# Redesigning a minibinder against a DIP1984 family protein

The target was a DIP1984 family protein from Holdemania.

Target sequence: MENETLDTALNEISLILRRCEKIQPQFAEGSAQHSLLKNRIAALQAADLLLKRERWGEHTEQGKGQPSAASDAVSQRIKNLTREDFMKALAPIQSIIHKCRAAQVKHAETSATFRRLQKQIDAMNLAETLIHKELAADNSWNEADKL

Starting binder: PTDEEARRELLEVIRLLAPSEEEFEAMREEFAELIERLPAEELQDMADFIIENSGSLEEMLEYLRAAVR

Computed backbone of the complex, before any changes:
């Protein structure tokens, strides 16, 4: 995975997170809108951690990923997430993809709006891929079913 | 983007979710001051947030009204 692709995805997720966090306090706790944004924030935070691990993770083919305080913190936060947390992250991410694609079809492929929406879609697709990889790696019973 | 381009984009998002021209014009009037005053970066943020989070006129209105607070 190219570092530029990971950096672009990290930037897009940061922007979406900032927008959600800015607006969420305007809704009462327990309201539908507050809960929807809470779920989106949690999903994007999980994706952010997986992208950070992919970008600066300790494991590389050459063992060149040097441990750092930031890399250790990311790894620890991932360990604190459960399988359920990652499963729950898929629907909010998929919802963003669908909404961005629905808006995108109204714009010419050469337009700035189309390209900006495509960057968001690409970031969300990568996040979804990394979540699926995490779920597959932690699912030992699936390996038993391959027989 | 320029301020003019960002205003146009936000208005296009509002038109996309408005069920009629009448409702689009009502929303354009309600948020006219917001659209005129905000810099391009904020207008683009609002357009992106609405796209990411709204599937209906009612949801869009809730978010736009929250944004002006």
């Amino acid at each position: 995975m190219e570092n530029e692709t990971l950096d672009t995805a990290l930037n897009e997720i940061s922007l979406i997170l900032r927008r959600c966090e800015k607006i969420q306090p305007q809704f009462a706790e327990g309201s539908a809108q507050h809960s929807l944004l809470k779920n989106r924030i949690a999903a994007l935070q999980a994706a952010d951690l997986l992208l950070k691990r992919e970008r600066w993770g300790e494991h590389t083919e050459q063992g060149k990923g040097q441990p750092s305080a930031a890399s250790d913190a990311v790894s620890q936060r991932i360990k604190n997430l459960t399988r359920e947390d990652f499963m729950k992250a898929l629907a909010p991410i998929q919802s963003i993809i669908h909404k961005c694609r629905a808006a995108q079809v109204k714009h010419a492929e050469t337009s700035a709006t189309f390209r900006r929406l495509q960057k968001q879609i690409d970031a969300m697709n990568l996040a979804e891929t990394l979540i699926h990889k995490e779920l597959a790696a932690d699912n030992s019973w699936n390996e038993a079913d391959k027989l | 983007p320029t301020d003019e381009e960002a205003r146009r984009e936000l208005l296009e998002v509002i038109r996309l979710l408005a069920p009629s021209e009448e409702e689009f014009e009502a929303m354009r009037e309600e948020f006219a001051e917001l659209i005129e005053r905000l810099p391009a970066e904020e207008l683009q943020d609002m357009a992106d947030f609405i796209i990411e989070n709204s599937g209906s006129l009612e949801e869009m209105l809730e978010y736009l009204r929250a944004a002006v607070r």

All structures and binding changes here were computed, not measured.

## Helix 3 and the flanking helices

The first variant carried E52T. In binder helix 3, Glu52 lay against target Ile16, with a salt bridge to target Arg19 and a backbone hydrogen bond to target Arg40. Predicted binding verdict: much worsened, and the starting design remained the running best. The variant could not be placed reliably, perhaps because short, neutral threonine cannot replace the salt bridge.

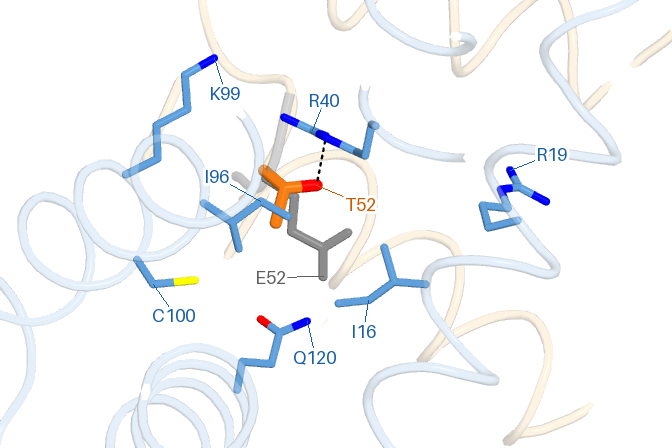
E52T near target Ile16, Arg19 and Arg40, with the old side chain gray, the new one orange and target residues blue. Dashes in these pictures mark polar contacts in a single prediction; the discussion ignores those that don't recur across predictions.

Next came L16G and Y63F. Leu16 in helix 1 rested on target Ala103 and Lys106, and Tyr63 in helix 4 on target Phe27. The variant showed improved predicted binding and became the running best. Gly16 made a backbone hydrogen bond to target Lys106, while Phe63 met target Phe27 and Gln33. Binder Glu42 lost its salt bridge to target Lys22, and binder Asn53 its backbone hydrogen bond to target Lys99. Shedding the hydroxyl may suit this largely nonpolar patch, but neither mutation was tested alone.

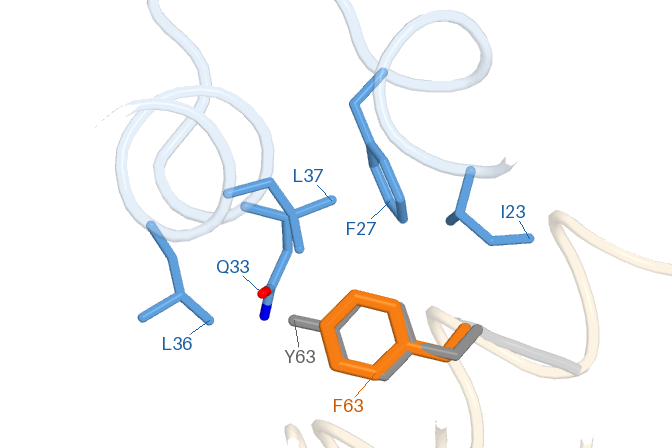
Y63F beside target Ile23, Phe27, Gln33 and Leu37.

I51F and A66S changed Ile51, which nestled against target Cys100, Ala103 and Leu117, and Ala66, which met target Gln26 and Phe27. The modelled complex was likely far looser than with the running best, and both were dropped. No dependable pose emerged. Phenylalanine may have been too bulky, or serine too polar beside an aromatic ring.

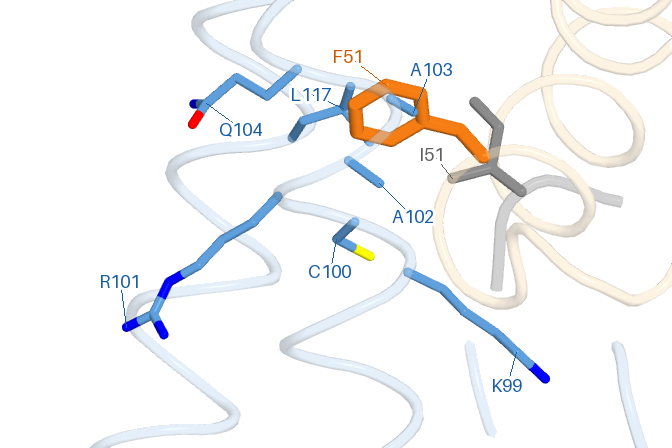
I51F, overlaid on the earlier pose, near target Cys100, Ala103 and Leu117.

## Helix 1 and the patch around target Phe27

E9F replaced a helix 1 glutamate that hydrogen-bonded to target Thr113 and paired with target Arg116. Predicted binding verdict: worsened, so it was set aside. The binder adopted a different pose, with Phe9 against target Phe27 and Gln33. The glutamate's polar links may have helped fix the original orientation.

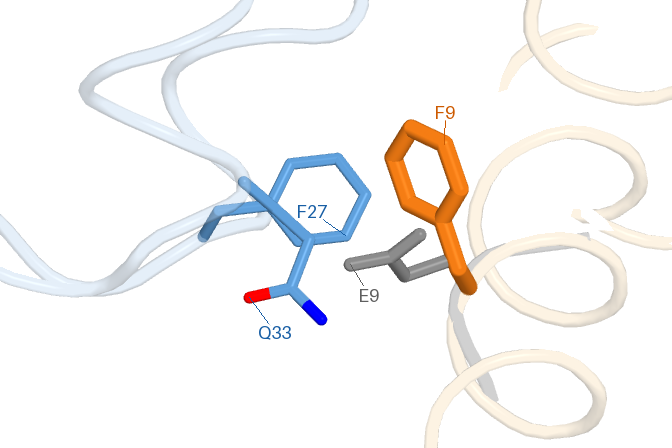
E9F near target Phe27 and Gln33, with the old binder overlaid on the new pose.

Another variant combined G16L, E22A and F63Y. Gly16 bonded through its backbone to target Lys106, Glu22 in helix 2 had no lasting target contact, and Phe63 met target Phe27 and Gln33. It showed sharply reduced predicted binding and was discarded. Leu16 returned to target Ala103 and Lys106, Tyr63 lay against target Ile23 and Phe27, and Ala22 made no stable contact. This supported the Gly16 and Phe63 pairing, although E22A may have contributed.

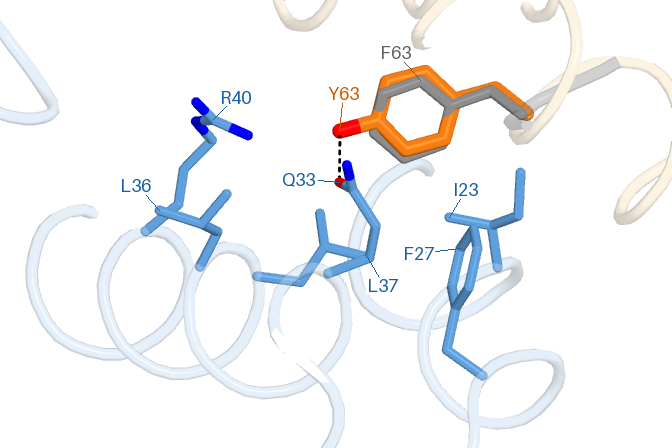
F63Y beside target Ile23, Phe27 and Gln33.

## Around target Arg19, Ile23 and Ala103

F49L changed a helix 3 ring that pressed against target Arg19, Ile23 and Leu37. The modelled complex was likely tighter, and the variant became the running best. Leu49 only grazed target Arg19 and Ile23, but binder Phe63 now reached target Ile23 and Leu37, and binder Ala66 reached target Ile23. Binder Asn53 and Glu62 lost packing against target Arg40 and Gln33, respectively. The smaller side chain probably made room for helix 4, showing how a residue can help its neighbors by touching less itself.

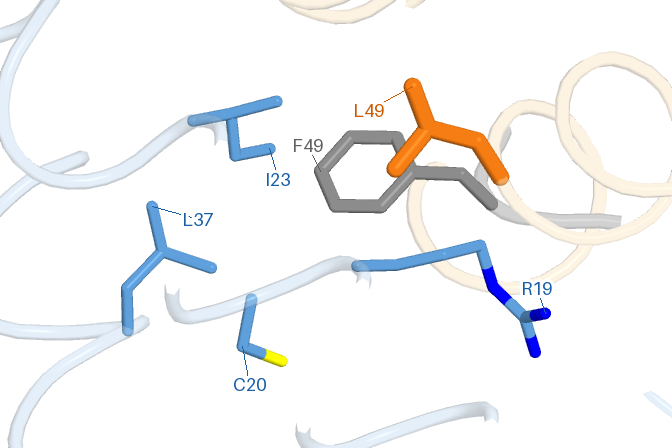
F49L near target Arg19, Cys20, Ile23 and Leu37.

L17Y, E30R and V68A came together. Leu17 brushed target Ala103, while Glu30 in helix 2 and Val68 in helix 4 had no persistent target contacts. Predicted binding verdict: greatly improved, and all three were carried forward. Tyr17 lightly touched target Ala103 and Lys106, Arg30 and Ala68 stayed clear, and binder Asn53 regained its backbone hydrogen bond to target Lys99. These modest changes did not explain so large a gain or single out a mutation.

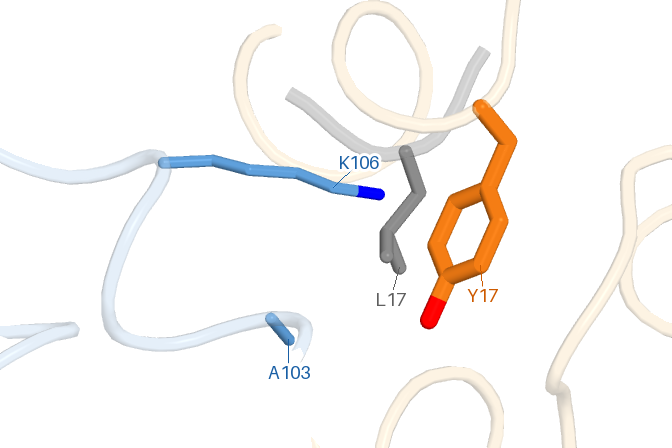
L17Y beside target Ala103 and Lys106.

D45A and L49K altered Asp45, which formed salt bridges with target Arg18 and Arg19, and Leu49, now settled against target Arg19 and Ile23. The variant showed greatly reduced predicted binding and was not kept. Its position on the target was uncertain. Removing an acid and adding a base beside these arginines plausibly turned attraction into repulsion.

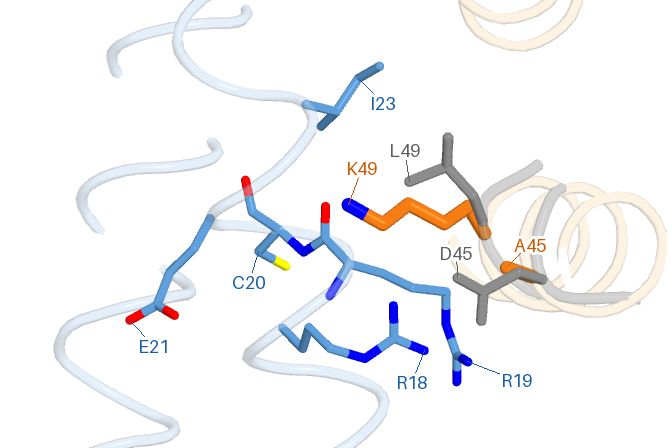
D45A and L49K, overlaid on the earlier pose, near target Arg18, Arg19 and Ile23.

E52P revisited the glutamate that met target Ile16, Arg19 and Arg40. The modelled complex was likely much looser, leaving the running best unchanged. No trustworthy pose was found. Proline removed the charge and, lacking a backbone NH, may also have disrupted helix 3.

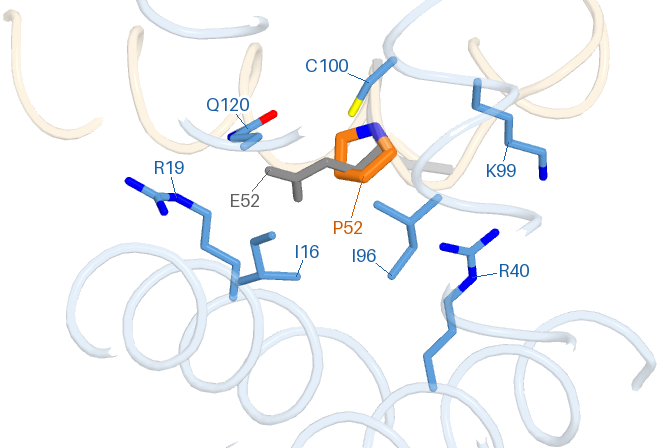
E52P near target Ile16, Arg19 and Arg40.

D45E and L49F enlarged the aspartate paired with target Arg18 and Arg19 and the leucine against target Arg19 and Ile23. Predicted binding verdict: worsened, and neither was retained. Glu45 still touched target Arg19, but its salt bridge went to target Lys22. Phe49 reached target Leu37 as binder Phe63 lost target Ile23 and Leu37, and target Gln120 switched its hydrogen bond from binder Asp48 to Glu52. The longer acid may have overshot the arginines, while the ring seemed to crowd out Phe63.

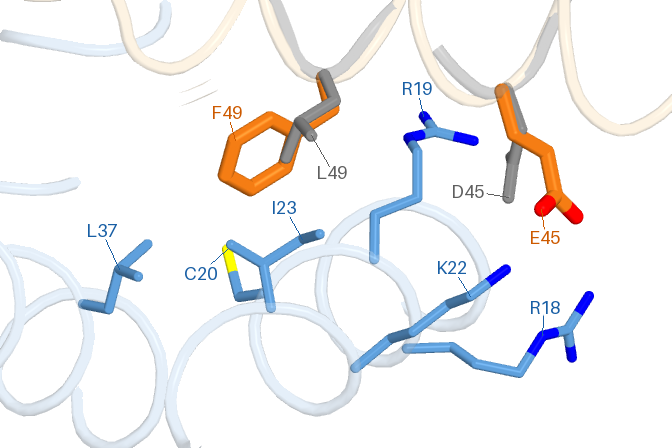
D45E and L49F near target Arg18, Arg19, Lys22, Ile23 and Leu37.

Y17L was then paired with L49F. Tyr17 skimmed target Ala103 and Lys106, and Leu49 met target Arg19 and Ile23. The variant showed much weaker predicted binding and was dropped. Leu17 made no steady contact, and Phe49 again took target Leu37 from binder Phe63. Binder Asp48 lost its hydrogen bond to target Gln120, and binder Asn53 lost its bond to target Lys99 while gaining packing against target Arg40. The larger setback than with D45E and L49F hinted that Tyr17 mattered, without isolating it.

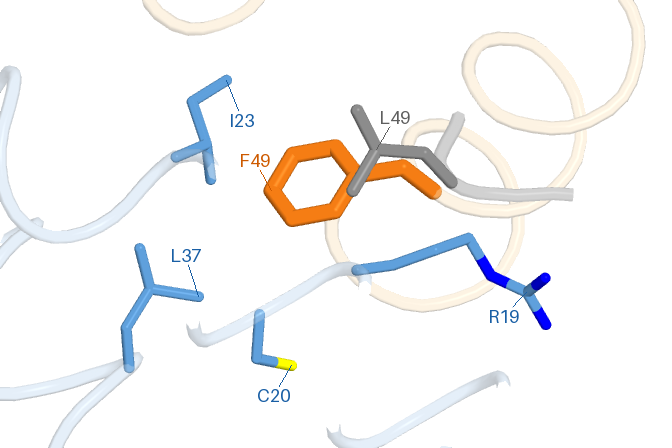
L49F beside target Arg19, Ile23 and Leu37.

## The rim and the binder's own core

R69F changed the binder's terminal arginine, which only brushed target Gln26. The modelled complex was likely far looser, so Arg69 stayed. Phe69 made similarly faint contact. Elsewhere, binder Ile51 lost target Cys100, target Gln120 traded binder Asp48 for Glu52, and binder Glu62 gained target Phe27. A polar residue may suit this edge better, though the local contacts did not account for the size of the loss.

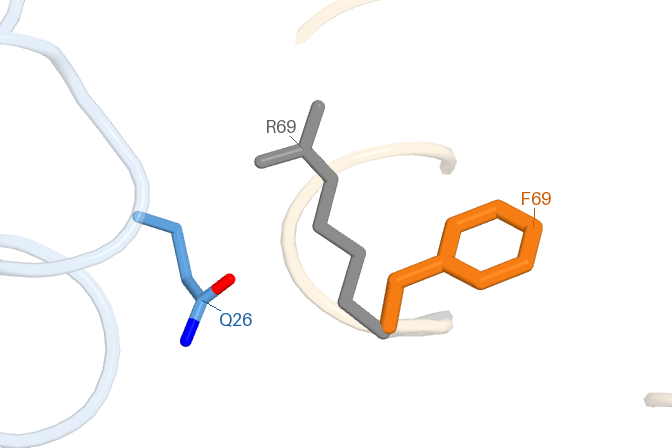
R69F beside target Gln26.

The next variant carried V13I, D48E and F63K. Val13 grazed target His107 and Thr113, Asp48 bridged target Arg19 and Arg116 and hydrogen-bonded to target Gln120, and Phe63 covered target Ile23, Phe27, Gln33 and Leu37. Predicted binding verdict: much worsened, and all were discarded. No reliable pose resulted. Lysine on a greasy patch was one suspect, but the longer acid could also have upset the salt bridges.

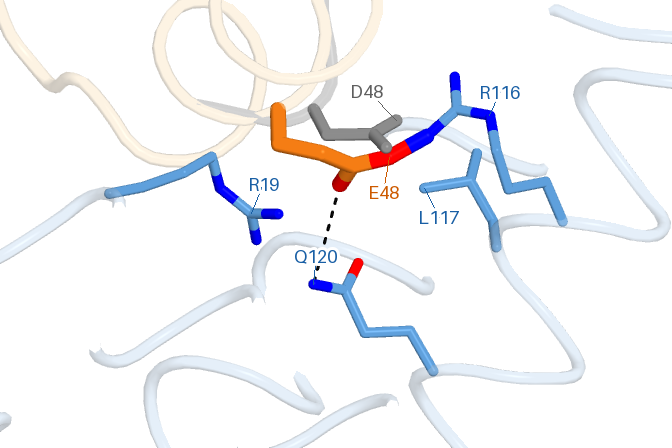
D48E near target Arg19, Arg116 and Gln120.

M27A and M46L replaced methionines in helices 2 and 3, neither in steady contact with the target. The variant showed improved predicted binding and became the running best. The new residues also stayed off the target, but binder Glu52 gained contact with target Ile96. The effect was presumably indirect, perhaps through repacking of the binder's helices.

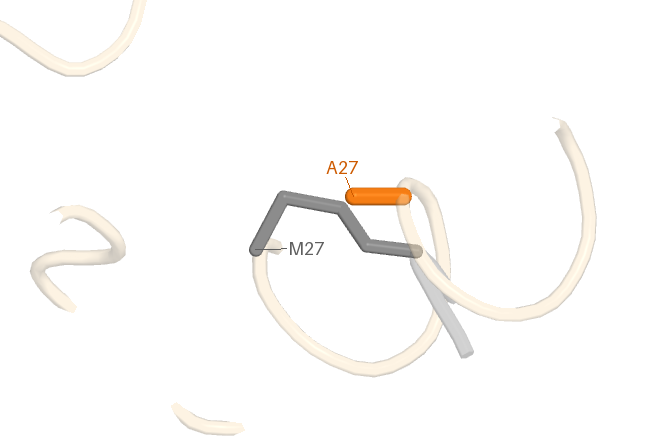
M27A, with no target residue close enough to be drawn.

E12S and E62Q changed Glu12, which lightly touched target His107, and Glu62, which hydrogen-bonded to target Gln33. The modelled complex was likely about as tight as with the running best, which stayed in place. Ser12 and Gln62 preserved those contacts, suggesting that neither needed a negative charge.

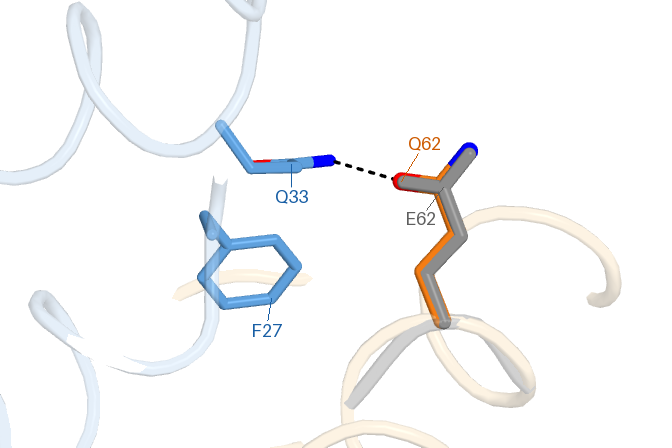
E62Q near target Phe27 and Gln33.

## Between target Ile16 and Arg40

E52F replaced the glutamate lying against target Ile16 and Ile96, paired with target Arg19 and backbone-bonded to target Arg40. Predicted binding verdict: greatly worsened, so Glu52 remained. Phe52 kept the packing and backbone bond and added target Cys100 and Gln120, but the salt bridge vanished, as did binder Asn53's bond to target Lys99. Extra packing apparently could not replace the charge pair.

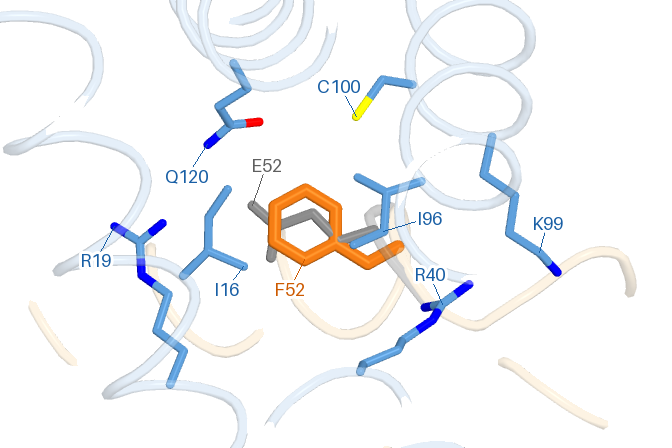
E52F among target Ile16, Arg19, Ile96, Cys100 and Gln120.

E52R, E59S and A66M changed that same glutamate, along with Glu59, which skimmed target Gln33 and Lys99, and Ala66, which met target Ile23, Gln26 and Phe27. The variant showed far weaker predicted binding and was not adopted. Arg52 hydrogen-bonded to target Gln120 but brought positive charge close to target Arg19. Ser59 lost contact, and Met66 found no new partners. Binder Phe63 lost target Gln33 and Leu37, and binder Asn53 its bond to target Lys99. Repulsion fitted the other results at position 52, though the accompanying mutations may have contributed.

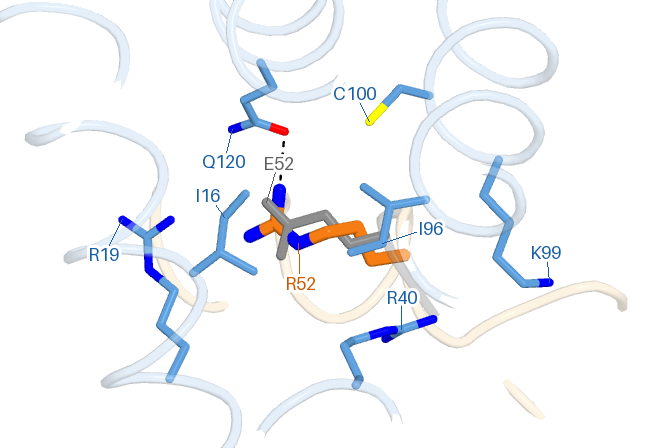
E52R near target Ile16, Arg19, Arg40 and Gln120.

## What this target wants from a binder

The best design carried L16G, L17Y, M27A, E30R, M46L, F49L, Y63F and V68A. Its interface was modelled with confidence, and its predicted binding was far better than the starting design's.

Final binder: PTDEEARRELLEVIRGYAPSEEEFEAARERFAELIERLPAEELQDLADLIIENSGSLEEMLEFLRAAAR

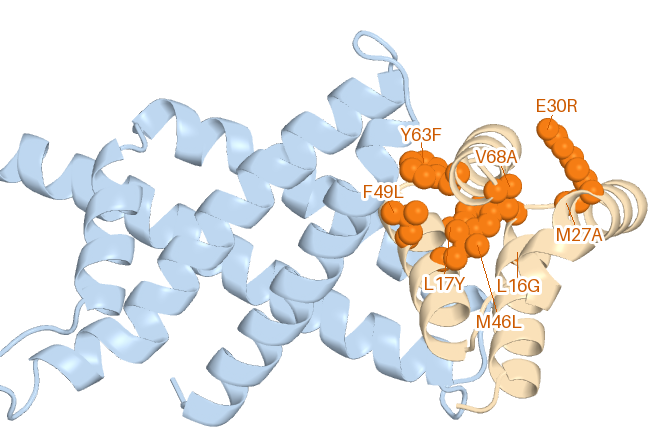
The final complex, with the target pale blue, the binder pale orange and side chains that differ from the start as orange spheres.

The predictions favored an acidic helix 3 facing the target's arginines: binder Asp45 toward Arg18 and Arg19, Asp48 between Arg19 and Arg116, and Glu52 toward Arg19. Glu52 had the strongest support, since every replacement tried fared far worse. Binder Glu9 also paired with target Arg116, and binder Asn53 supplied hydrogen bonds to target Arg40 and Lys99.

For packing, they favored leucine at binder position 49, leaving Phe63 and small Ala66 room around target Ile23 and Phe27, with Ile51 against target Cys100, Ala103 and Leu117. Gly16 and Tyr17 near target Lys106, like the changes away from the interface, were favored only as parts of combinations.

The predictions disfavored phenylalanine at binder positions 9, 49, 52 and 69, and proline at 52. With less certainty, because these came in combinations, they also argued against longer acids at 45 and 48, a ring at 51, and positive charge near target Arg19 or on the nonpolar patch beneath binder Phe63.